The target was the His-Xaa-Ser system protein HxsD, from Alteromonadales.

Target sequence: MNGIKIRDISNTEVVVIDTNMYSLAEVQASAYLYTEFASFNFKSEKDSIAVEIVSFPNSDLRADDISHLFKNQLFMESLRTTISKKTEIERNLILAYAFSNTPLVG

Starting nanobody, numbered sequentially along the chain: EVQLVESGGGLVQTGGSLRLSCTASGSTFDPIVMGWYRQVPGTQYELVAGITWWGRTTYEDSVKGRFTISRDNAKNTLYLQMNSLKPEDTGMYYCAGLTPEEEDDSWGQGTQVTVSS

Predicted starting complex, target first:
């Protein structure tokens, strides 16, 4: 993933997230789940967010483990967002139809 | 496009000091991770020291306590202060920077450090 590894602290990973695919809110929500194991630092780029993950010295989870878990959680957060938006749209279409005295054309 | 230019190498006696600098040329220079690598002829490259944009550092065991990496994000400059130099520190030192796009990683052409007995 990254071209340069920080060797003497296997407790540090840097991950780059495409903000055209994920929102800042999703990134933050995903990081939140792992804040007891690591600290997270963020840097905004043009179309990305760089995330520094530093696992705590007393953690059983290494930063590379946490980075994989974080990326998986990020996917799950984006799926939750997609499902929420779809349900809201369907609910709004049903309400629009119910308040119309004519059939919806589409 | 980023081009990295190292400076500060040279010949020094055992116990001496050198300060390496790495400056970028180009329109923007904002690497997330930067580091110094070295190669002794006939060996593989090894990471000497690394630093993230937020200041987290890492050092190869043999240089801990003797070398200090730092970066000045406002000046787009990376430094390596090398103290208590030993003959085994002799090698070609390269500055490197990672960007979010791995294919855009940048490497300098290197600066020679030679430590004599």
């Amino acid at each position: 993933m990254n071209g340069i590894k920080i060797r003497d602290i296997s407790n540090t990973e840097v991950v780059v997230i495409d903000t055209n695919m994920y929102s800042l809110a999703e990134v933050q929500a995903s990081a939140y789940l792992y804040t007891e194991f690591a600290s997270f630092n963020f840097k905004s780029e043009k179309d990305s967010i760089a995330v520094e993950i530093v696992s705590f010295p007393n953690s059983d989870l290494r930063a590379d483990d946490i980075s994989h878990l974080f990326k998986n959680q990020l996917f799950m957060e984006s799926l939750r967002t997609t499902i929420s938006k779809k349900t809201e749209i369907e609910r709004n279409l049903i309400l629009a139809y119910a308040f119309s005295n004519t059939p919806l054309v589409g | 496009e980023v081009q990295l230019v190292e400076s500060g190498g040279g010949l020094v006696q055992t116990g001496g000091s050198l300060r390496l600098s790495c400056t970028a040329s180009g329109s923007t220079f904002d690497p997330i991770v930067m580091g110094w690598y070295r190669q002794v002829p006939g060996t593989q490259y090894e990471l000497v020291a690394g630093i993230t944009w937020w200041g987290r550092t890492t050092y190869e065991d043999s240089v801990k306590g003797r070398f200090t990496i730092s970066r000045d994000n406002a000046k787009n400059t990376l430094y390596l202060q090398m103290n208590s130099l030993k003959p085994e520190d002799t090698g070609m030192y390269y500055c490197a920077g990672l960007t979010p796009e791995e294919e855009d990683d940048s490497w300098g052409q290197g600066t020679q450090v030679t430590v004599s007995s």

Every structure and binding outcome here is a prediction drawn from a modeled interface, not a measurement.

## Round 1: R56T/T58E

The CDR2 edits R56T/T58E were predicted to stabilize the complex. R56 had only grazed the target, whereas the shorter threonine hydrogen-bonded to target E52. Position 58 lay against target I9 both before and after. The new hydrogen bond is a plausible cause, although neither edit was tested alone. Both entered the baseline.

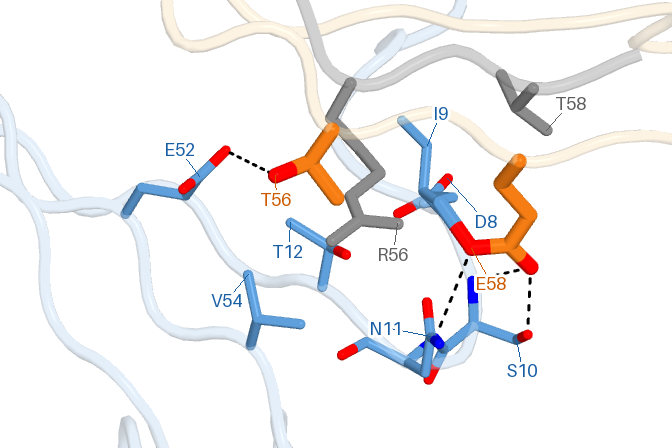
R56T/T58E near target I9, T12, E52 and V54, with old side chains in gray, new ones in orange and target residues in blue. These views use one predicted model apiece and draw its polar contacts as dashes; some don't hold up in repeat predictions, and the text doesn't count them.

## Round 2: W54Y

W54Y, also in CDR2, was predicted to destabilize the complex greatly. The tryptophan had covered target N41, F42, K43, A50 and E52 and hydrogen-bonded to the F42 backbone. With tyrosine, the nanobody could not be placed reliably. A single ring probably cannot reproduce the indole's breadth and hydrogen-bond geometry. W54 stayed.

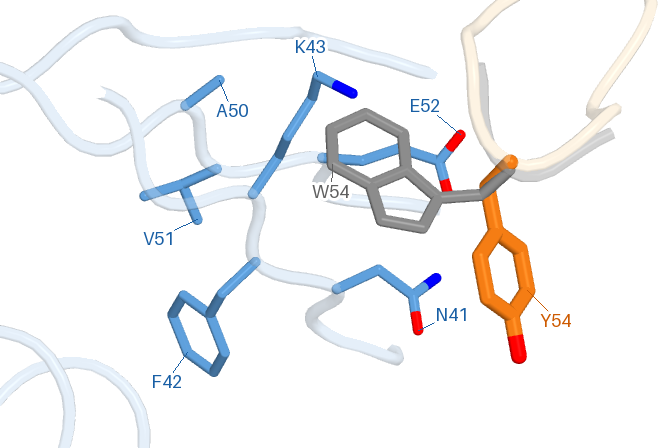
W54Y beside target N41, F42, K43, A50 and E52.

## Round 3: G50K

G50K left predicted stability about the same. This CDR2 glycine had no consistent partner, while lysine hydrogen-bonded to the backbone of target T12. Binder E58 also bonded to that backbone but lost its packing against target I9, so gains and losses may have canceled. The edit was not kept.

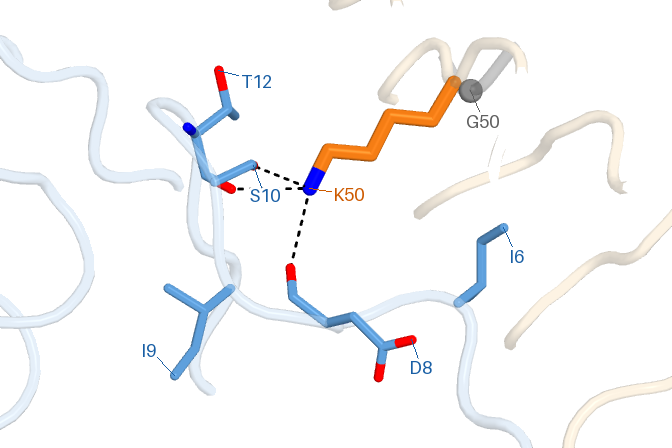
G50K with target I6, I9 and T12.

## Round 4: T52R

T52R was predicted to destabilize the complex and was dropped. The CDR2 threonine had both rested against and hydrogen-bonded to target E52. Arginine might seem a natural partner for glutamate, but it gave no trustworthy binding arrangement, perhaps being too long for a space that suited a short hydroxyl side chain.

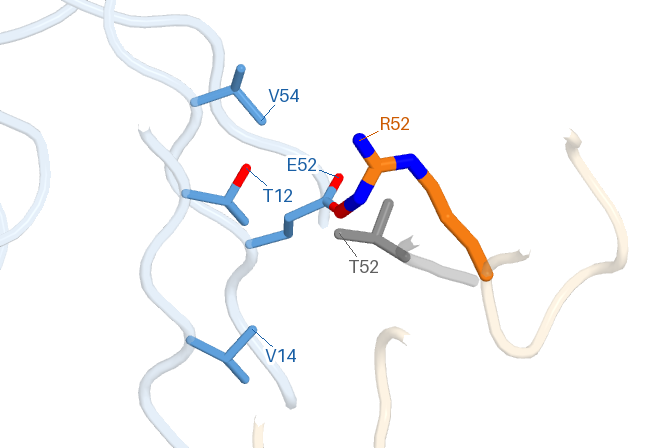
T52R near target T12, V14, E52 and V54.

## Round 5: P100A

In CDR3, P100A made little difference to predicted stability. Proline had leaned on target V16, and alanine met target E45 instead. Binder E58 gained contacts with target N11 and T12, but binder E101 approached target E45, where repulsion between negative charges may have offset any benefit. The baseline kept proline.

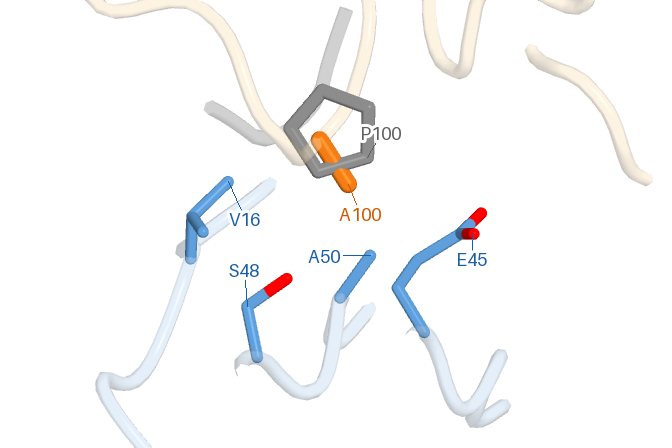
P100A with target V16, E45, S48 and A50.

## Round 6: G50W/P100L

Together, G50W/P100L were predicted to destabilize the complex. Both added bulk, one at a glycine with no regular contact and the other at the proline against target V16. Crowding is possible, but the modeled placement was too uncertain to show it, and neither edit could be blamed separately. Both were discarded.

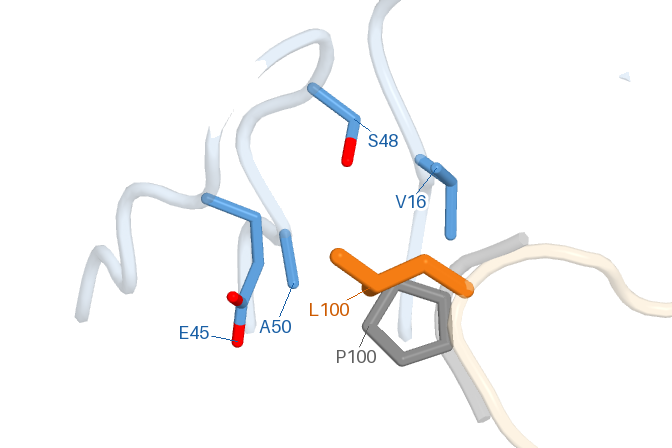
P100L with target V16, E45, S48 and A50.

## Round 7: V33H

The CDR1 edit V33H was predicted to destabilize the complex. Valine had nestled against target I6 and V14, and the histidine variant had no dependable placement. A larger, more polar ring probably suits these aliphatic neighbors poorly. V33 remained.

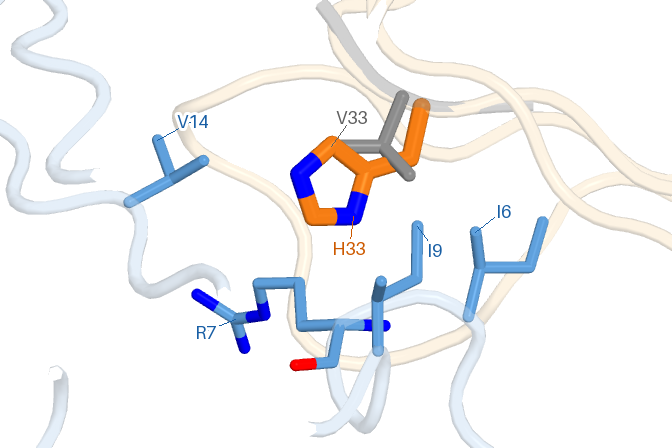
V33H among target I6, R7, I9 and V14.

## Round 8: I51R

Predicted stability was essentially unchanged by I51R. Neither side chain at this CDR2 position engaged the target consistently, which may explain why so drastic a chemical change was tolerated. Binder P100 lost its contact with target V16 at no evident cost. The edit was not adopted.

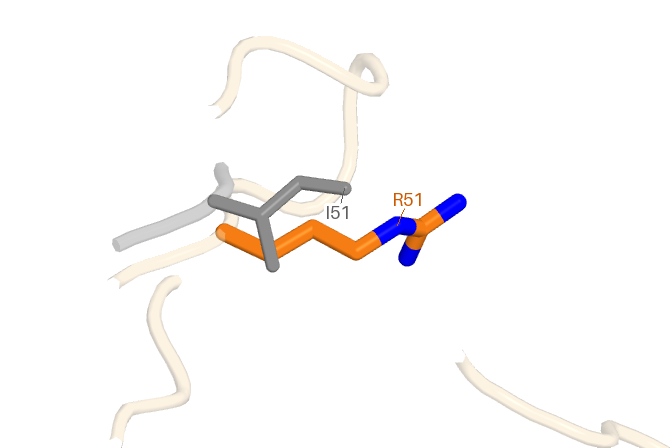
I51R, with no target residue near enough to be drawn.

## Round 9: L98W

L98W was predicted to stabilize the complex greatly and joined the baseline. The CDR3 leucine had made no lasting contact, but tryptophan reached target R7, V14 and V16. Its broad ring probably filled unused space, offering a flat surface to the valines and the arginine. Elsewhere, binder D30 and V33 gained packing against target K43 and R7, respectively, and framework Y37 hydrogen-bonded to the backbone of target I6.

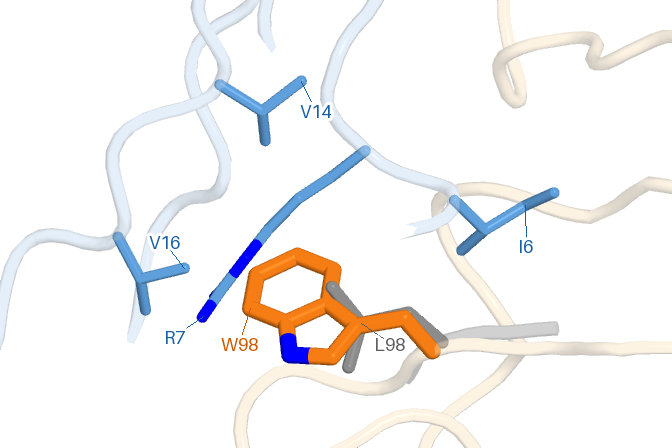
L98W beside target I6, R7, V14 and V16.

## Round 10: T57A/E103S

T57A/E103S was predicted to destabilize the complex and was set aside. In CDR2, alanine gave up only a glancing contact with target I9. In CDR3, the backbone of E103 had hydrogen-bonded to target R7, whereas serine merely brushed target K5 and R7. Binder W98 also lost target V14. These losses may have outweighed new contacts from binder Y37 to target I4 and K5, though the edits' separate effects are unknown.

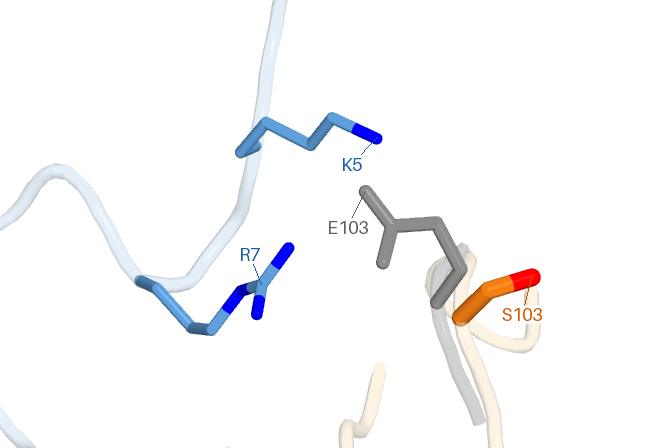
E103S near target K5 and R7.

## Round 11: F29Y/D30G

The CDR1 pair F29Y/D30G had little net effect on predicted stability. Tyrosine kept the phenylalanine's contact with target E45 but not K46, and glycine removed a salt bridge to target K43. New contacts from binder W98 to target I6 and from binder E103 to target K5 may have compensated. The salt bridge looked dispensable in this setting, but the baseline stayed as it was.

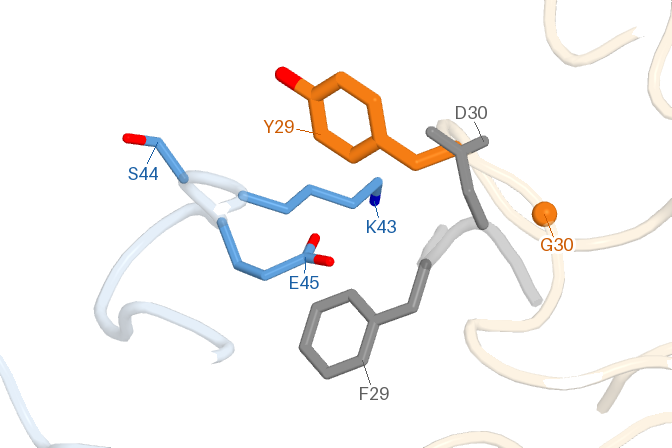
F29Y/D30G near target K43, S44 and E45, with the old binder overlaid on the new pose.

## Round 12: D105E

D105E was predicted to destabilize the complex. Both acids at this CDR3 position sat against target K5 and I6 and hydrogen-bonded to the I6 backbone, so local contacts did not explain the result. The extra methylene may have nudged the wider interface, where packing on target K43, A50 and S10 diminished. Aspartate was retained.

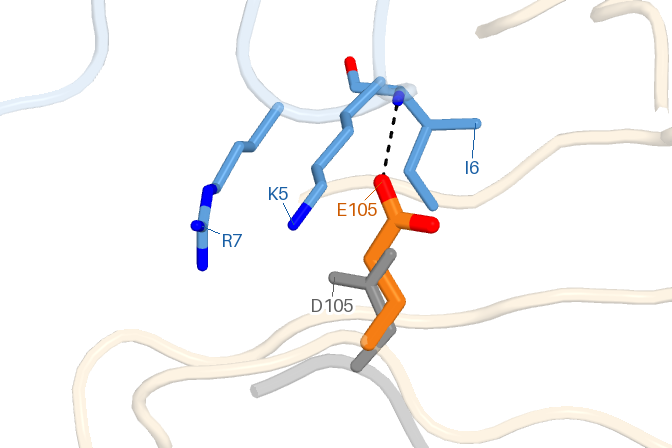
D105E beside target K5, I6 and R7.

## Round 13: G35R

G35R, in CDR1, was predicted to destabilize the complex severely. Glycine had scarcely met target I6, while arginine pressed against target I6, D8 and I9 and hydrogen-bonded to the I6 and D8 backbones. However, binder Y37 and E103 lost their hydrogen bonds to target I6 and R7. Forcing in a bulky, charged group probably cost more than its contacts returned. G35 stayed.

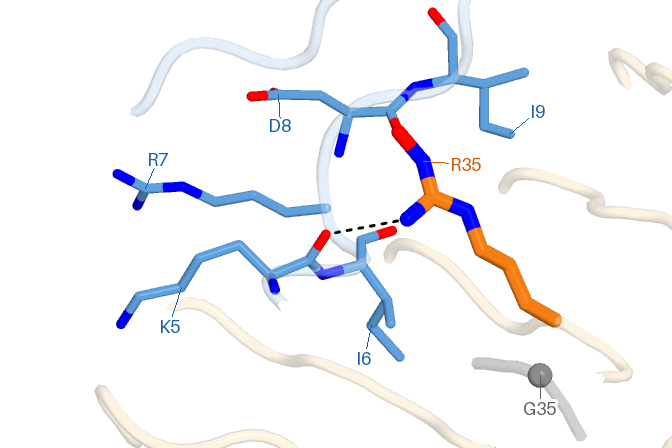
G35R along target K5, I6, R7, D8 and I9.

## Round 14: G50S

G50S was predicted to stabilize the complex and was carried forward. Where glycine had only skimmed target I9, serine fitted against target I6 and I9 and hydrogen-bonded to the I6 backbone. Packing on target V14 passed from binder W98 to binder I32. A small hydrogen-bond donor seems to suit this spot, whereas the long lysine of round 3 had bonded to target T12 without net benefit.

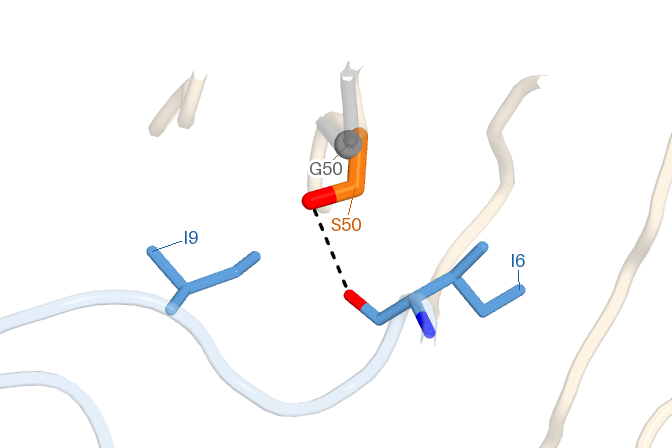
G50S with target I6 and I9.

## Round 15: S50D

S50D was predicted to destabilize the complex sharply. Aspartate kept none of serine's contacts with target I6 and I9, and the nanobody shifted, separating binder E58 from target I9 and binder W98 from target R7. A carboxylate cannot donate a hydrogen bond and is costly to bury beside isoleucines, either of which could explain the loss. Serine remained.

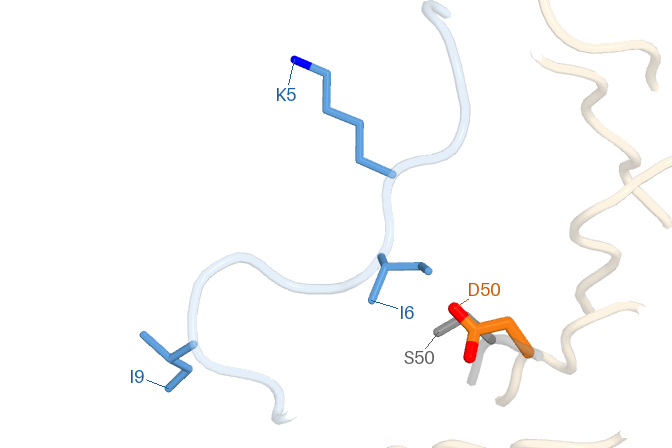
S50D near target K5, I6 and I9.

## Round 16: W53F/G97P

W53F/G97P was predicted to destabilize the complex greatly. Phenylalanine preserved the tryptophan's packing against target K43, while position 97 in CDR3 traded a faint contact with target I6 for one with target M1. The nanobody moved, and its V33 and Y37 lost their hold on target I6. Proline may have distorted the base of CDR3, but the paired edits left the cause unresolved. Neither was kept.

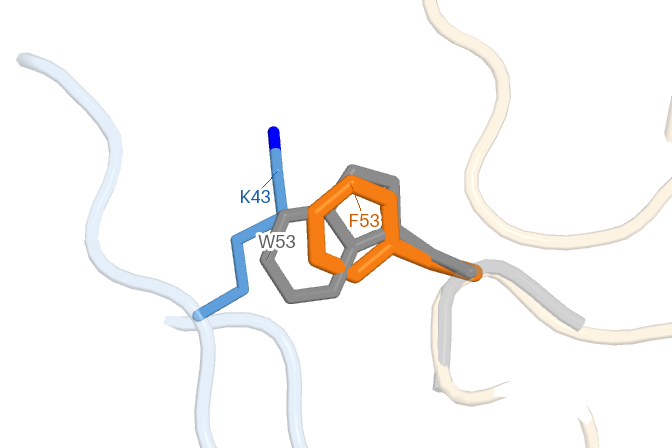
W53F beside target K43.

## Round 17: D30Y/S50T

D30Y/S50T was predicted to destabilize the complex by a wide margin and was discarded. Tyrosine lost the salt bridge to target K43. Threonine lost serine's hydrogen bond and made only marginal contact with target I6 and I9. Since removing the salt bridge had been tolerated in round 11, threonine's extra methyl is a suspect, although the bulky tyrosine could also be responsible.

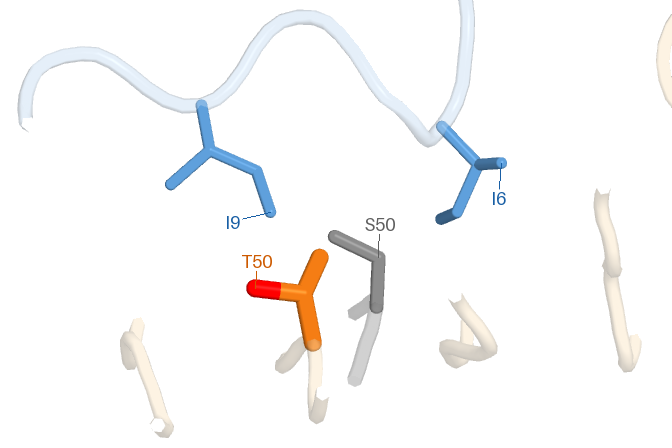
S50T with target I6 and I9.

## The resulting design

The best design carried G50S/R56T/T58E/L98W, which together were predicted to stabilize the complex greatly relative to the start, with a confidently modeled interface.

Final sequence: EVQLVESGGGLVQTGGSLRLSCTASGSTFDPIVMGWYRQVPGTQYELVASITWWGTTEYEDSVKGRFTISRDNAKNTLYLQMNSLKPEDTGMYYCAGWTPEEEDDSWGQGTQVTVSS

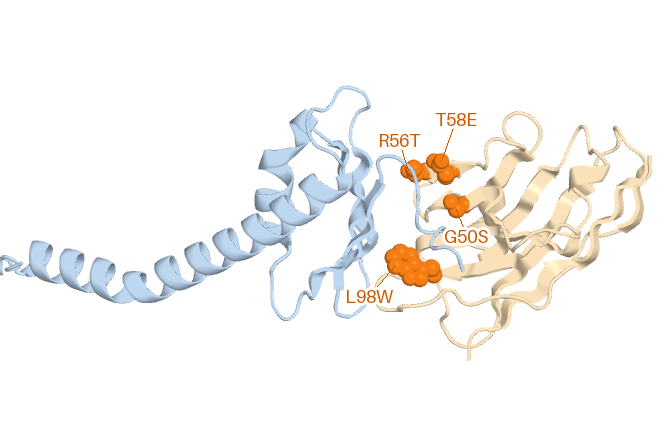
The whole final complex, with the target in pale blue, the binder in pale orange and side chains that differ from the start as orange spheres.

The predictions favor a binder that holds two regions of HxsD. Around target I6, R7 and I9, they favor a broad aromatic at binder position 98, serine at 50 and a compact hydrophobic residue at 33, supported by hydrogen bonds from binder Y37 and the E103 backbone, with aspartate preferred to glutamate at 105. On the target strands bearing N41 to K43 and A50 to E52, they favor tryptophan at binder position 54 and a short hydroxyl side chain at 52, and possibly 56, to meet target E52.

They argue against arginine at binder positions 35 and 52, histidine at 33, tyrosine at 54 and negative charge at 50. Threonine or tryptophan at 50 and proline at 97 are suspect only from paired edits. Overall, the predictions favor filling unused space while preserving the packing and backbone hydrogen bonds around target I6.